Designing an antibody against an archaeal 3-hydroxyacyl-CoA dehydrogenase domain

The target is an archaeal protein containing a 3-hydroxyacyl-CoA dehydrogenase NAD-binding domain, and the sequence here may be just one domain of it. The binding site is mostly helical, with a strand alongside. The binder is an antibody Fv.

Target sequence: MRLAVIGAGEMGHGIAELAALHGHEVRMRDIKQEFLDRGMERIRWSLGKLVEKNQIRPDQMQEAFDRIHTTLDLAEACRNAWPS

Starting design: VH: EVKLVESGGGLVKPGGSLKLSCAASGFTIRIYMMSWVRQTADKRLEWVASIFLSGSPQYSGSVKGRFTISRDIARNILYLQMSSLRSEDTAMYYCARFGFFGPQDTHWGQGTLVTVSS VL: DVVVTQTPLSLPVSLGDQASISCRSSEVLDDDDGFHYREWYLQKPGQSPKLLIYKDSNRAPGVPDRFSGSGSGTDFTLKISRVEAEDLGVYYCFDGGLYTAKFGGGTKLEIK

Co-folded model of the target and the binder:
């Protein structure tokens, strides 16, 4: 299942991370590339903490991260996606 | 163990091109911001370019339009394609992984020398 | 565009001296997302830079406690309480953010 997440801020990147961990393909959209890059770094840090605590395996972290795709284009983010 | 090994440096004439490689091991470059930093003969350090987790690149003003950072995730290699080289591009080029959240994220390679000279 | 000014450029010392190196950024980078940090590096001849201090004042693993860092506003400082021979080399400060990566010009710590 493919989800669209609008906004890479505190709530947005957390939703994207959680959905990706549960096996969903995620499009995360924001208006500036810097906000997307901040969001992705926060997701990496958060997933890394879960690996450190043995709550997920390193391969699960990689797979979750690979399910998250960023875009500046709202139409691309929402194409063939379920609302989030 | 994290390792970064640069290669591809050499002597090149002004206006020429060169492609640097950085082979990474001990981690996947897919989930880290990767950067190139150069050191000139006067020992000054200058950030050159970074590629983010999203694949988005950023460049210093001195190289924008002339250099392209890229990566091959399957082979775990970071690249720097340099074009329109100038004498001021002469430097030791380091591949680096910079951290935001602790010292364990930060690692530097050994460098590869680029000399731009007639 | 951020400029980082590092002083002094050369710091001759006798072994056992205190040493102090200062850096100043031309503007305060916001740390509201935790992506702004200031670091200190030591580079010995023939080596890549090695991290000494991260986030103003935290010593990297294995760094002796004679190294201390501090920072306030646009200013940040590295102090070495008693210089040893292994401390000689070039020191660089670094002011980093997500899209910002600026090094100071370097300070050569050398014997008088």
């Amino acid at each position: 299942m493919r989800l669209a997440v609008i906004g890479a801020g505190e709530m947005g990147h957390g939703i994207a991370e959680l959905a990706a961990l549960h096996g969903h393909e995620v499009r995360m959209r924001d208006i500036k590339q810097e906000f997307l890059d901040r969001g992705m770094e926060r997701i990496r840090w958060s997933l890394g903490k879960l690996v450190e605590k043995n709550q997920i395996r390193p391969d699960q972290m990689q797979e979750a991260f690979d399910r998250i795709h960023t875009t500046l284009d709202l139409a691309e983010a929402c194409r063939n996606a379920w609302p989030s | 163990e994290v390792k970064l090994v640069e290669s591809g440096g050499g002597l090149v004439k002004p206006g020429g091109s060169l492609k640097l490689s950085c082979a990474a091991s001990g981690f996947t470059i897919r989930i880290y911001m990767m950067s190139w930093v150069r050191q000139t003969a006067d020992k000054r350090l200058e950030w050159v370019a970074s590629i983010f987790l999203s694949g988005s690149p950023q460049y210093s003003g001195s190289v924008k339009g002339r250099f392209t950072i890229s990566r091959d995730i399957a082979r775990n290699i970071l690249y720097l394609q340099m074009s329109s080289l100038r004498s001021e591009d002469t430097a030791m080029y380091y591949c680096a992984r910079f951290g935001f959240f602790g010292p364990q994220d930060t690692h530097w390679g050994q460098g590869t020398l680029v000399t731009v000279s007639s | 565009d951020v400029v980082v000014t590092q002083t002094p450029l050369s710091l001759p010392v006798s072994l056992g001296d205190q040493a102090s190196i200062s850096c100043r950024s031309s503007e305060v980078l916001d740390d509201d997302d935790g992506f702004h940090y200031r670091e200190w590096y030591l580079q010995k001849p023939g080596q890549s830079p090695k991290l000494l201090i991260y986030k103003d004042s935290n010593r990297a693993p294995g760094v002796p406690d004679r190294f201390s860092g501090s920072g306030s506003g646009t200013d940040f400082t590295l102090k070495i309480s008693r210089v040893e021979a292994e401390d000689l080399g070039v020191y660089y400060c670094f002011d980093g953010g997500l899209y910002t990566a600026k090094f100071g010009g370097g300070t050569k710590l050398e014997i008088k």

All structures and outcomes come from computation, and none is measured by experiment. Numbering runs sequentially along each chain. Binder residues are labelled heavy-chain or light-chain; all others belong to the target. Each variant is made from, and compared with, the template: the best design so far.

1. Following the swap of heavy-chain Ile31 to Leu, how does the variant compare with the starting template? Prediction: it binds better. Both side chains rest against Arg44, Met61 and Phe65 from CDR-H1, but with leucine the backbone also hydrogen-bonds to Arg44. Moving the branch point outward may let the loop settle more comfortably while keeping its hydrophobic contacts. This variant becomes the template.

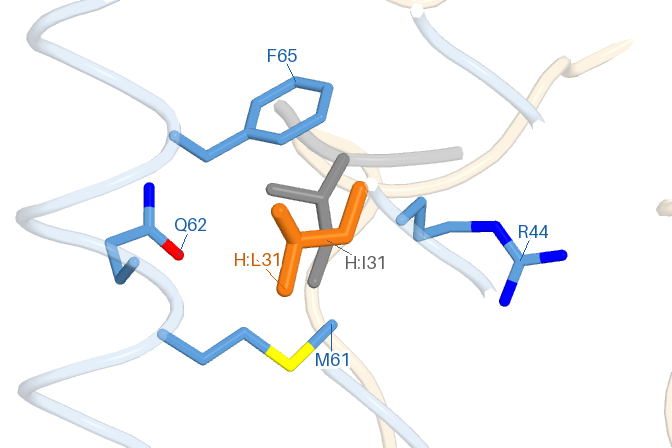
Heavy-chain Ile31 to Leu, with the old side chain gray, the new one orange, and target Arg44, Met61, Gln62 and Phe65 blue. Each close-up shows one of several predicted models, with close polar atoms joined by dashes; the description keeps to bonds found in a majority of the models.

2. How does heavy-chain Met33 to Leu look for binding? Prediction: poor, as binding deteriorates. Either residue only grazes Glu41, so the direct contacts explain little. Nearby, heavy-chain Leu31 loses touch with Met61, hinting that methionine helps position CDR-H1. Methionine stays.

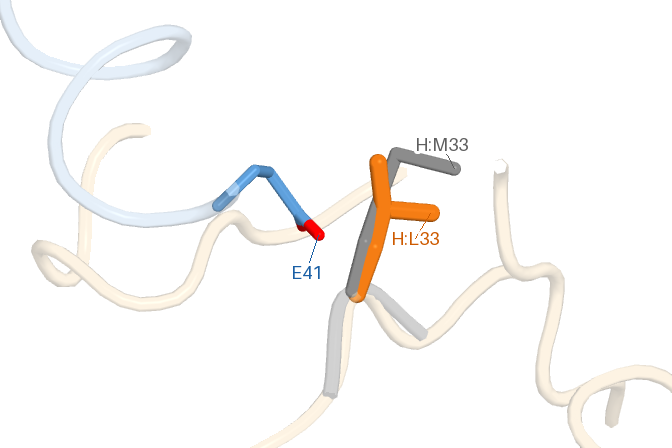
Heavy-chain Met33 to Leu, near target Glu41.

3. Does light-chain Gly34 to Asp make the binder stick better? Prediction: yes, binding improves. Glycine makes no lasting contact, whereas aspartate forms a salt bridge with Arg42. Other CDR-L1 contacts shift too: light-chain Asp30 pairs with Arg38 and light-chain Asp32 with Arg38 and Arg42, while light-chain Asp33 gives up its contacts with both. The acidic loop appears better matched to these arginines, and the swap enters the template.

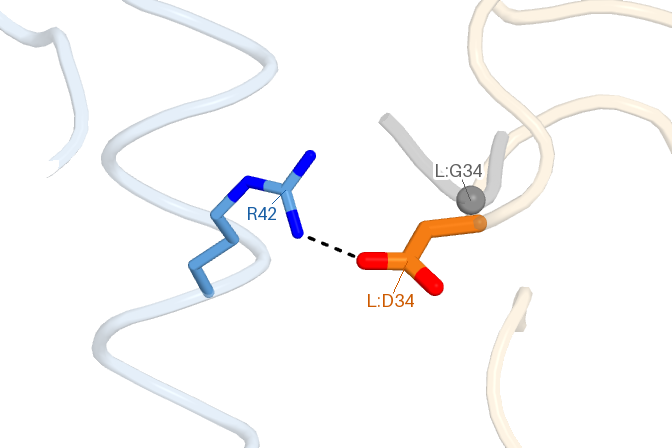
Light-chain Gly34 to Asp, beside target Arg42.

4. Which way does affinity move with heavy-chain Leu53 to Arg and Ser54 to Phe? Prediction: sharply downward. In the template's CDR-H2, leucine nestles among Met40, Glu41, Arg44 and Phe65, and serine hydrogen-bonds to Gln33 and Asp37. The variant cannot be placed reliably on the target. A charge in a partly hydrophobic spot and a ring replacing a small hydroxyl are both plausible causes. Neither swap is kept.

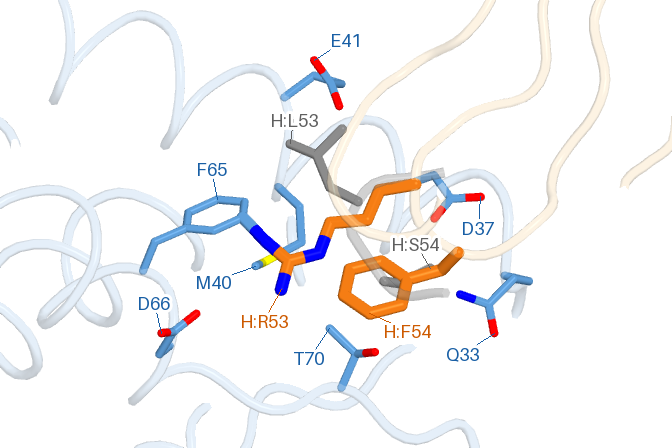
Heavy-chain Leu53 to Arg and Ser54 to Phe, with target residues including Gln33, Asp37, Met40 and Phe65.

5. Do heavy-chain Phe52 to His and Ser54 to Leu leave affinity intact? Prediction: no, it drops. Histidine keeps phenylalanine's contact with Asp37 and also touches and hydrogen-bonds to Glu41. Leucine reaches Asp37, Met40 and Thr70 but cannot make serine's hydrogen bonds to Gln33 and Asp37. Heavy-chain Ser56 and light-chain Tyr99 also let go of Gln33. These losses may outweigh the gains, though the swaps cannot be judged separately. The template stands.

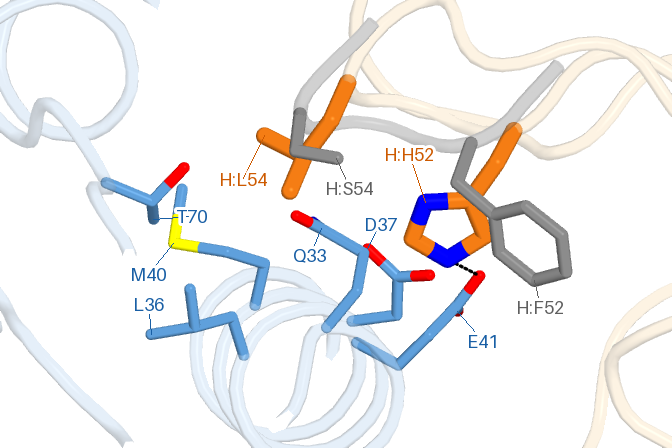
Heavy-chain Phe52 to His and Ser54 to Leu, near target Gln33, Asp37, Met40, Glu41 and Thr70.

6. How do heavy-chain Leu53 to Phe and Phe101 to Thr rate as a modification? Prediction: most likely very harmful. The ring at position 53 retains Met40, Glu41 and Phe65 but loses Arg44. In CDR-H3, threonine still meets Trp45 but no longer Glu41. Heavy-chain Leu31 also parts from Arg44, and CDR-H2 from Gln33. Enlarging one hydrophobic residue while shrinking another seems to upset the fit, and both swaps are dropped.

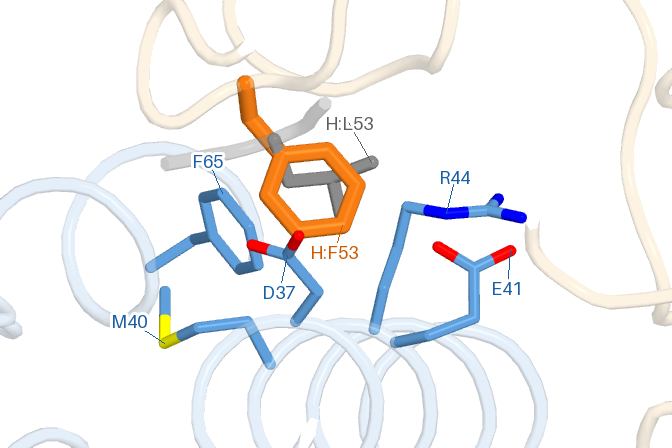
Heavy-chain Leu53 to Phe, among target Asp37, Met40, Glu41, Arg44 and Phe65.

7. After light-chain Asp30 to Asn and Phe35 to Tyr, how does binding compare with the template? Prediction: it is far worse. Neutral asparagine loses the salt bridge to Arg38. Phenylalanine lies across Arg38, Glu41 and Arg42, whereas tyrosine rests only against Glu41 and hydrogen-bonds to the Arg38 backbone. Both swaps look conservative, yet each sheds arginine contacts, so either could be responsible. The template is unchanged.

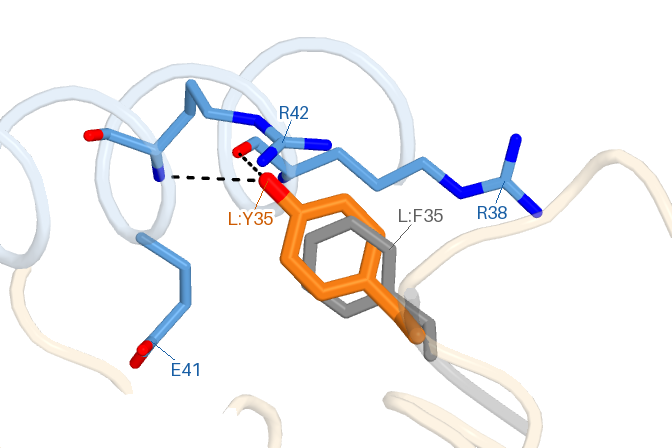
Light-chain Phe35 to Tyr, beside target Arg38, Glu41 and Arg42.

8. How do light-chain Leu98 to Asp and Tyr99 to Lys look for binding? Prediction: very poor, with binding much weakened. In the template's CDR-L3, leucine touches Glu34 and Arg38. Tyrosine lies along Glu34 and Asp37, hydrogen-bonding to Asp37 and to the backbone of Gln33 and Glu34. No dependable binding arrangement emerges for the variant. Although opposite charges are nearby, charged replacements apparently cannot reproduce this fit. Both are discarded.

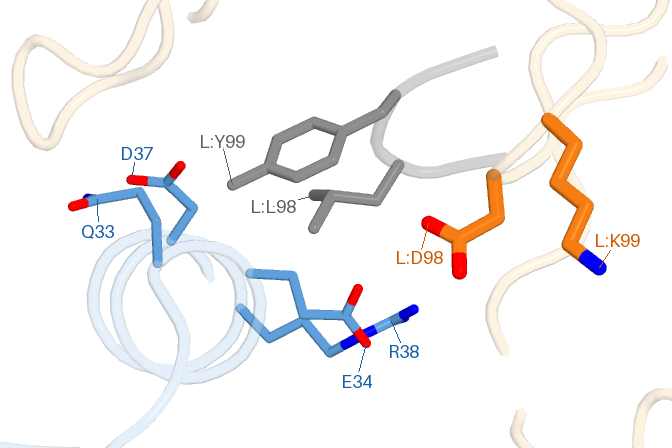
Light-chain Leu98 to Asp and Tyr99 to Lys, laid onto the earlier design's pose beside target Gln33, Glu34, Asp37 and Arg38.

9. Do heavy-chain Phe101 to Ile and light-chain Asp34 to Gln help the binder hold the target? Prediction: no, they make binding worse. Isoleucine keeps Trp45 but loses Glu41, as threonine did. Glutamine reduces the Arg42 salt bridge to a hydrogen bond, and heavy-chain Leu31 loses its packing with Arg44. The missing ring, the missing charge or both may account for the decline. Neither swap carries forward.

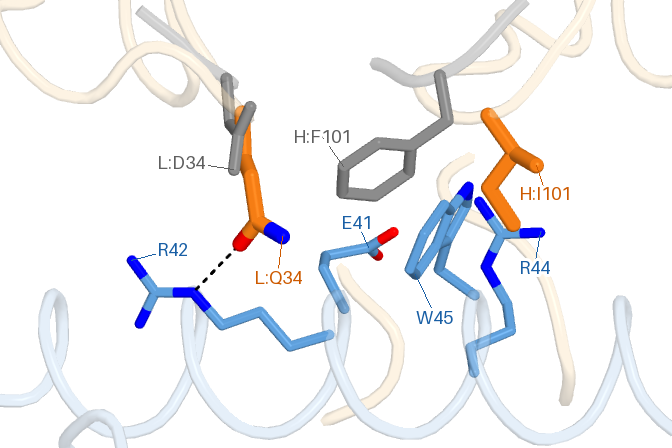
Heavy-chain Phe101 to Ile and light-chain Asp34 to Gln, with target Glu41, Arg42, Arg44 and Trp45.

10. Where does affinity go with light-chain Tyr99 to Asp? Prediction: steeply downward. Tyrosine's packing and hydrogen bonds around Gln33, Glu34 and Asp37 give way to a complex too uncertain to interpret. Aspartate would face acidic neighbours, but the lysine-bearing variant also fares badly, so loss of the ring and its hydroxyl is a plausible shared cause. Tyrosine stays.

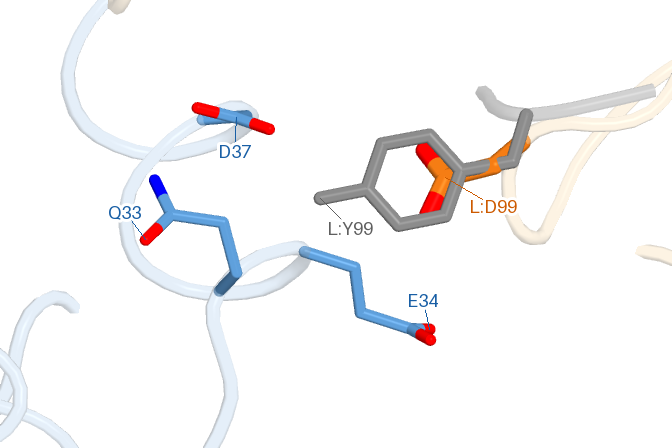
Light-chain Tyr99 to Asp, near target Gln33, Glu34 and Asp37.

11. Is affinity preserved with heavy-chain Ser54 to His? Prediction: no, it falls. Histidine trades serine's hydrogen bonds to Gln33 and Asp37 for contact with Met40 and a hydrogen bond to the Ile68 backbone. Heavy-chain Ser56 and light-chain Tyr99 again lose Gln33. Despite new light-chain contacts with Arg38, the exchange looks unfavorable, suggesting that a small hydroxyl suits this spot. The template keeps serine.

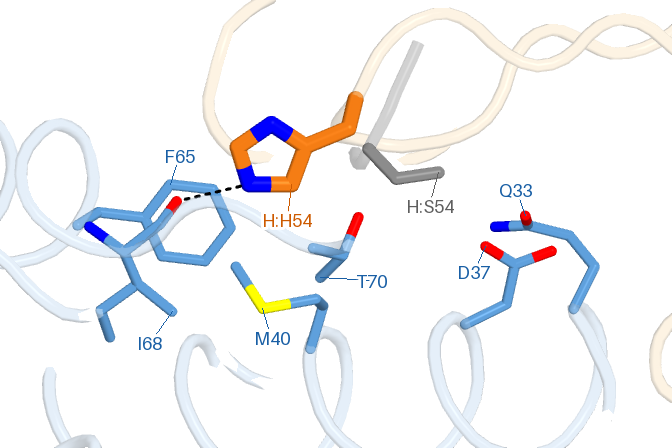
Heavy-chain Ser54 to His, with target residues including Gln33, Asp37, Met40 and Ile68.

12. How does light-chain Phe35 to Gly rate? Prediction: most likely severely harmful. Glycine replaces none of the ring's contacts with Arg38, Glu41 and Arg42. Light-chain Asp32 also loses its Arg38 salt bridge, and light-chain Asp33 comes close to the similarly charged Glu10. The ring probably both covers the helix and helps hold the acidic loop in place. The swap is set aside.

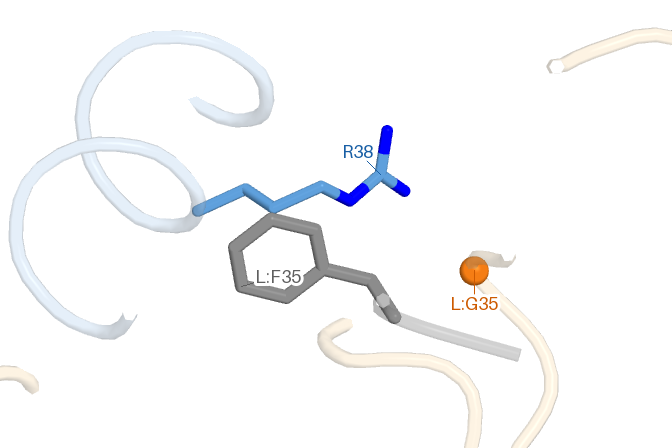
Light-chain Phe35 to Gly, with the old binder laid onto the new pose near target Arg38.

13. With light-chain Phe35 to Val, how does the variant compare with the template? Prediction: it binds much worse. Valine reaches Arg38 but misses Glu41 and Arg42, so hydrophobicity alone seems insufficient. Glycine, valine and tyrosine all fail to span the stretch that phenylalanine covers, and phenylalanine remains.

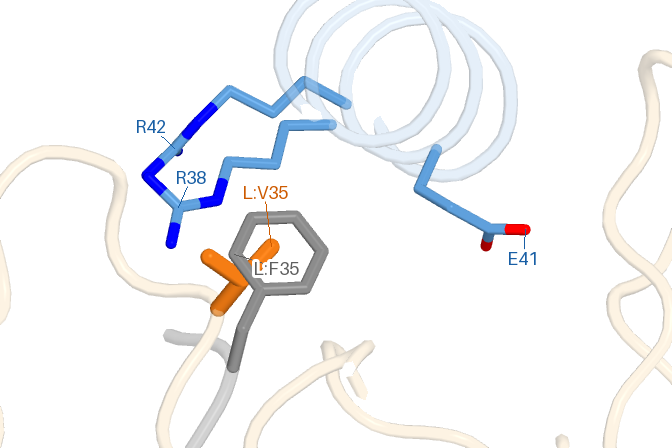
Light-chain Phe35 to Val, beside target Arg38, Glu41 and Arg42.

14. What is the outlook for heavy-chain Gly99 to Asp and Gly102 to Glu? Prediction: promising, as binding improves. Neither CDR-H3 glycine engages the target consistently. The new aspartate forms a salt bridge with Arg44, which heavy-chain Asp105 relinquishes, and the glutamate pairs with Lys49. Heavy-chain Phe101 also gains contact with Arg42. Better charge matching is the likely explanation, though neither swap can take sole credit. Both join the template.

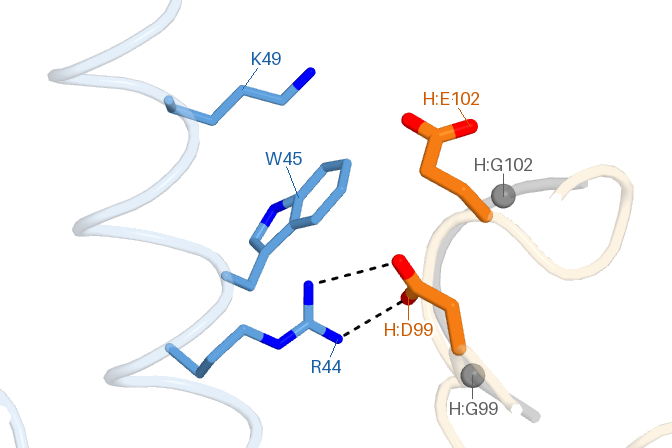
Heavy-chain Gly99 to Asp and Gly102 to Glu, with target Arg44, Trp45 and Lys49.

15. Does heavy-chain Asp105 to Asn make the binder stick better? Prediction: no, binding stays roughly where it was. With heavy-chain Asp99 now partnering Arg44, neither aspartate nor asparagine at position 105 maintains contact with the target. This charge appears dispensable in the current template, which is retained.

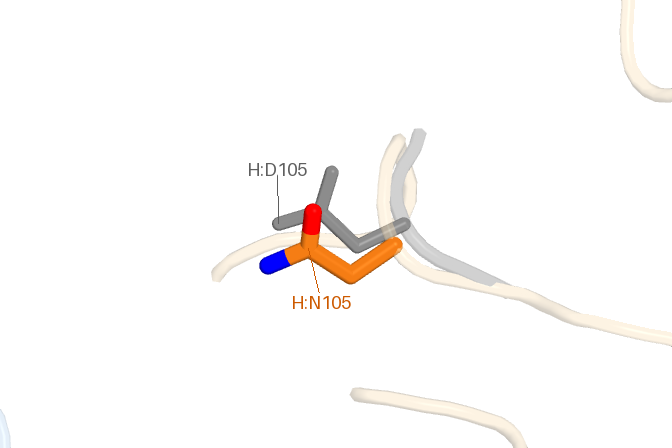
Heavy-chain Asp105 to Asn, with no target residue close enough to draw.

16. In which direction does heavy-chain Ser54 to Thr move affinity? Prediction: it stays about level. Threonine preserves the hydrogen bonds to Gln33 and Asp37 and adds contacts with Leu36, Asp37, Met40 and Thr70, without a clear benefit. The hydroxyl seems to matter most, since the variants carrying phenylalanine, leucine or histidine here all lose ground. The template keeps serine.

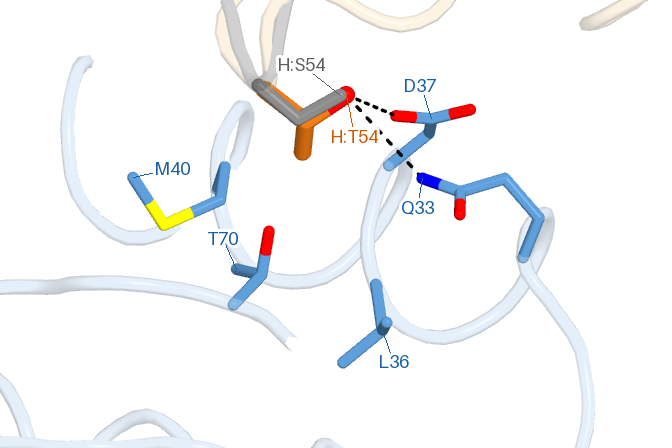
Heavy-chain Ser54 to Thr, among target Gln33, Leu36, Asp37, Met40 and Thr70.

17. Does heavy-chain Phe101 to Trp leave affinity intact? Prediction: yes, it is essentially unchanged. Tryptophan covers Glu41, Arg42 and Trp45 as phenylalanine does, and adds hydrogen bonds to Glu41 and its backbone. The contacts do not explain why these bring no gain. Either ring seems adequate, and the template stays as it is.

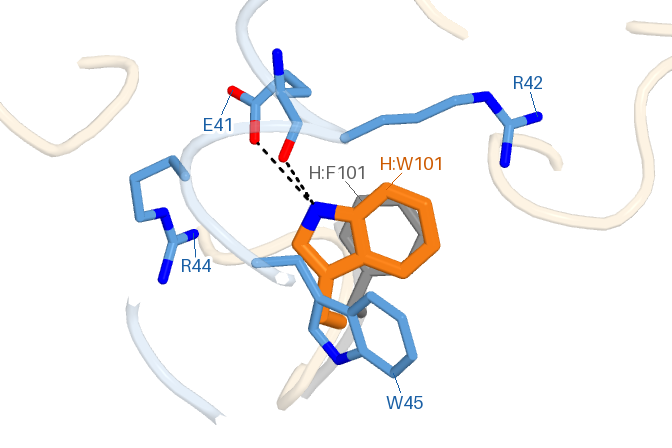
Heavy-chain Phe101 to Trp, with target Glu41, Arg42, Arg44 and Trp45.

The best design is variant 14, which combines heavy-chain Ile31 to Leu, Gly99 to Asp and Gly102 to Glu with light-chain Gly34 to Asp. It is predicted to bind far better than the starting design, with moderate confidence in the modelled interface.

Final design: VH: EVKLVESGGGLVKPGGSLKLSCAASGFTIRLYMMSWVRQTADKRLEWVASIFLSGSPQYSGSVKGRFTISRDIARNILYLQMSSLRSEDTAMYYCARFDFFEPQDTHWGQGTLVTVSS VL: DVVVTQTPLSLPVSLGDQASISCRSSEVLDDDDDFHYREWYLQKPGQSPKLLIYKDSNRAPGVPDRFSGSGSGTDFTLKISRVEAEDLGVYYCFDGGLYTAKFGGGTKLEIK

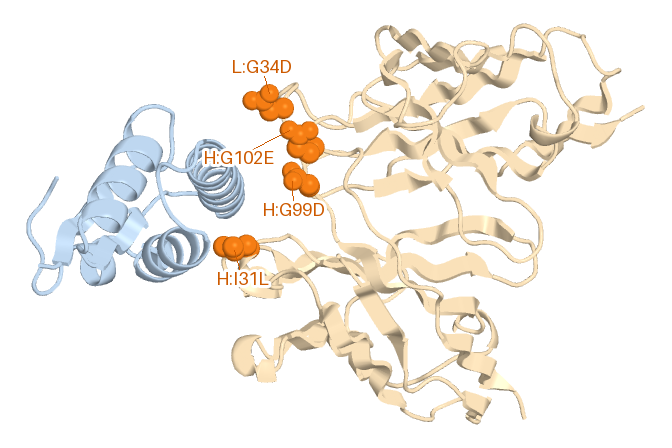
The whole final complex, with the target pale blue, the binder pale orange, and side chains that differ from the start as orange spheres.

For this target, the predictions favor acidic side chains facing its basic residues. Light-chain Asp30, Asp32 and Asp34 meet Arg38 and Arg42, while heavy-chain Asp99 and Glu102 meet Arg44 and Lys49. The successful additions of charge all replace glycines that had no lasting target contact.

They also favor well-fitted hydrophobic and aromatic residues: leucines at heavy-chain 31 and 53 around Arg44 and Phe65, phenylalanine or tryptophan at heavy-chain 101 against Trp45, and phenylalanine at light-chain 35 across Arg38, Glu41 and Arg42. Around Gln33 and Asp37, the preference is for hydroxyls, from tyrosine at light-chain 99 and serine or threonine at heavy-chain 54.

The predictions argue against shrinking light-chain Phe35, putting a charge at light-chain 99, placing a bulky residue at heavy-chain 54, or replacing heavy-chain Met33 with leucine. Neutralizing light-chain Asp30 or Asp34, enlarging heavy-chain Leu53 and removing the ring at heavy-chain 101 also look risky, although each appears only alongside another swap.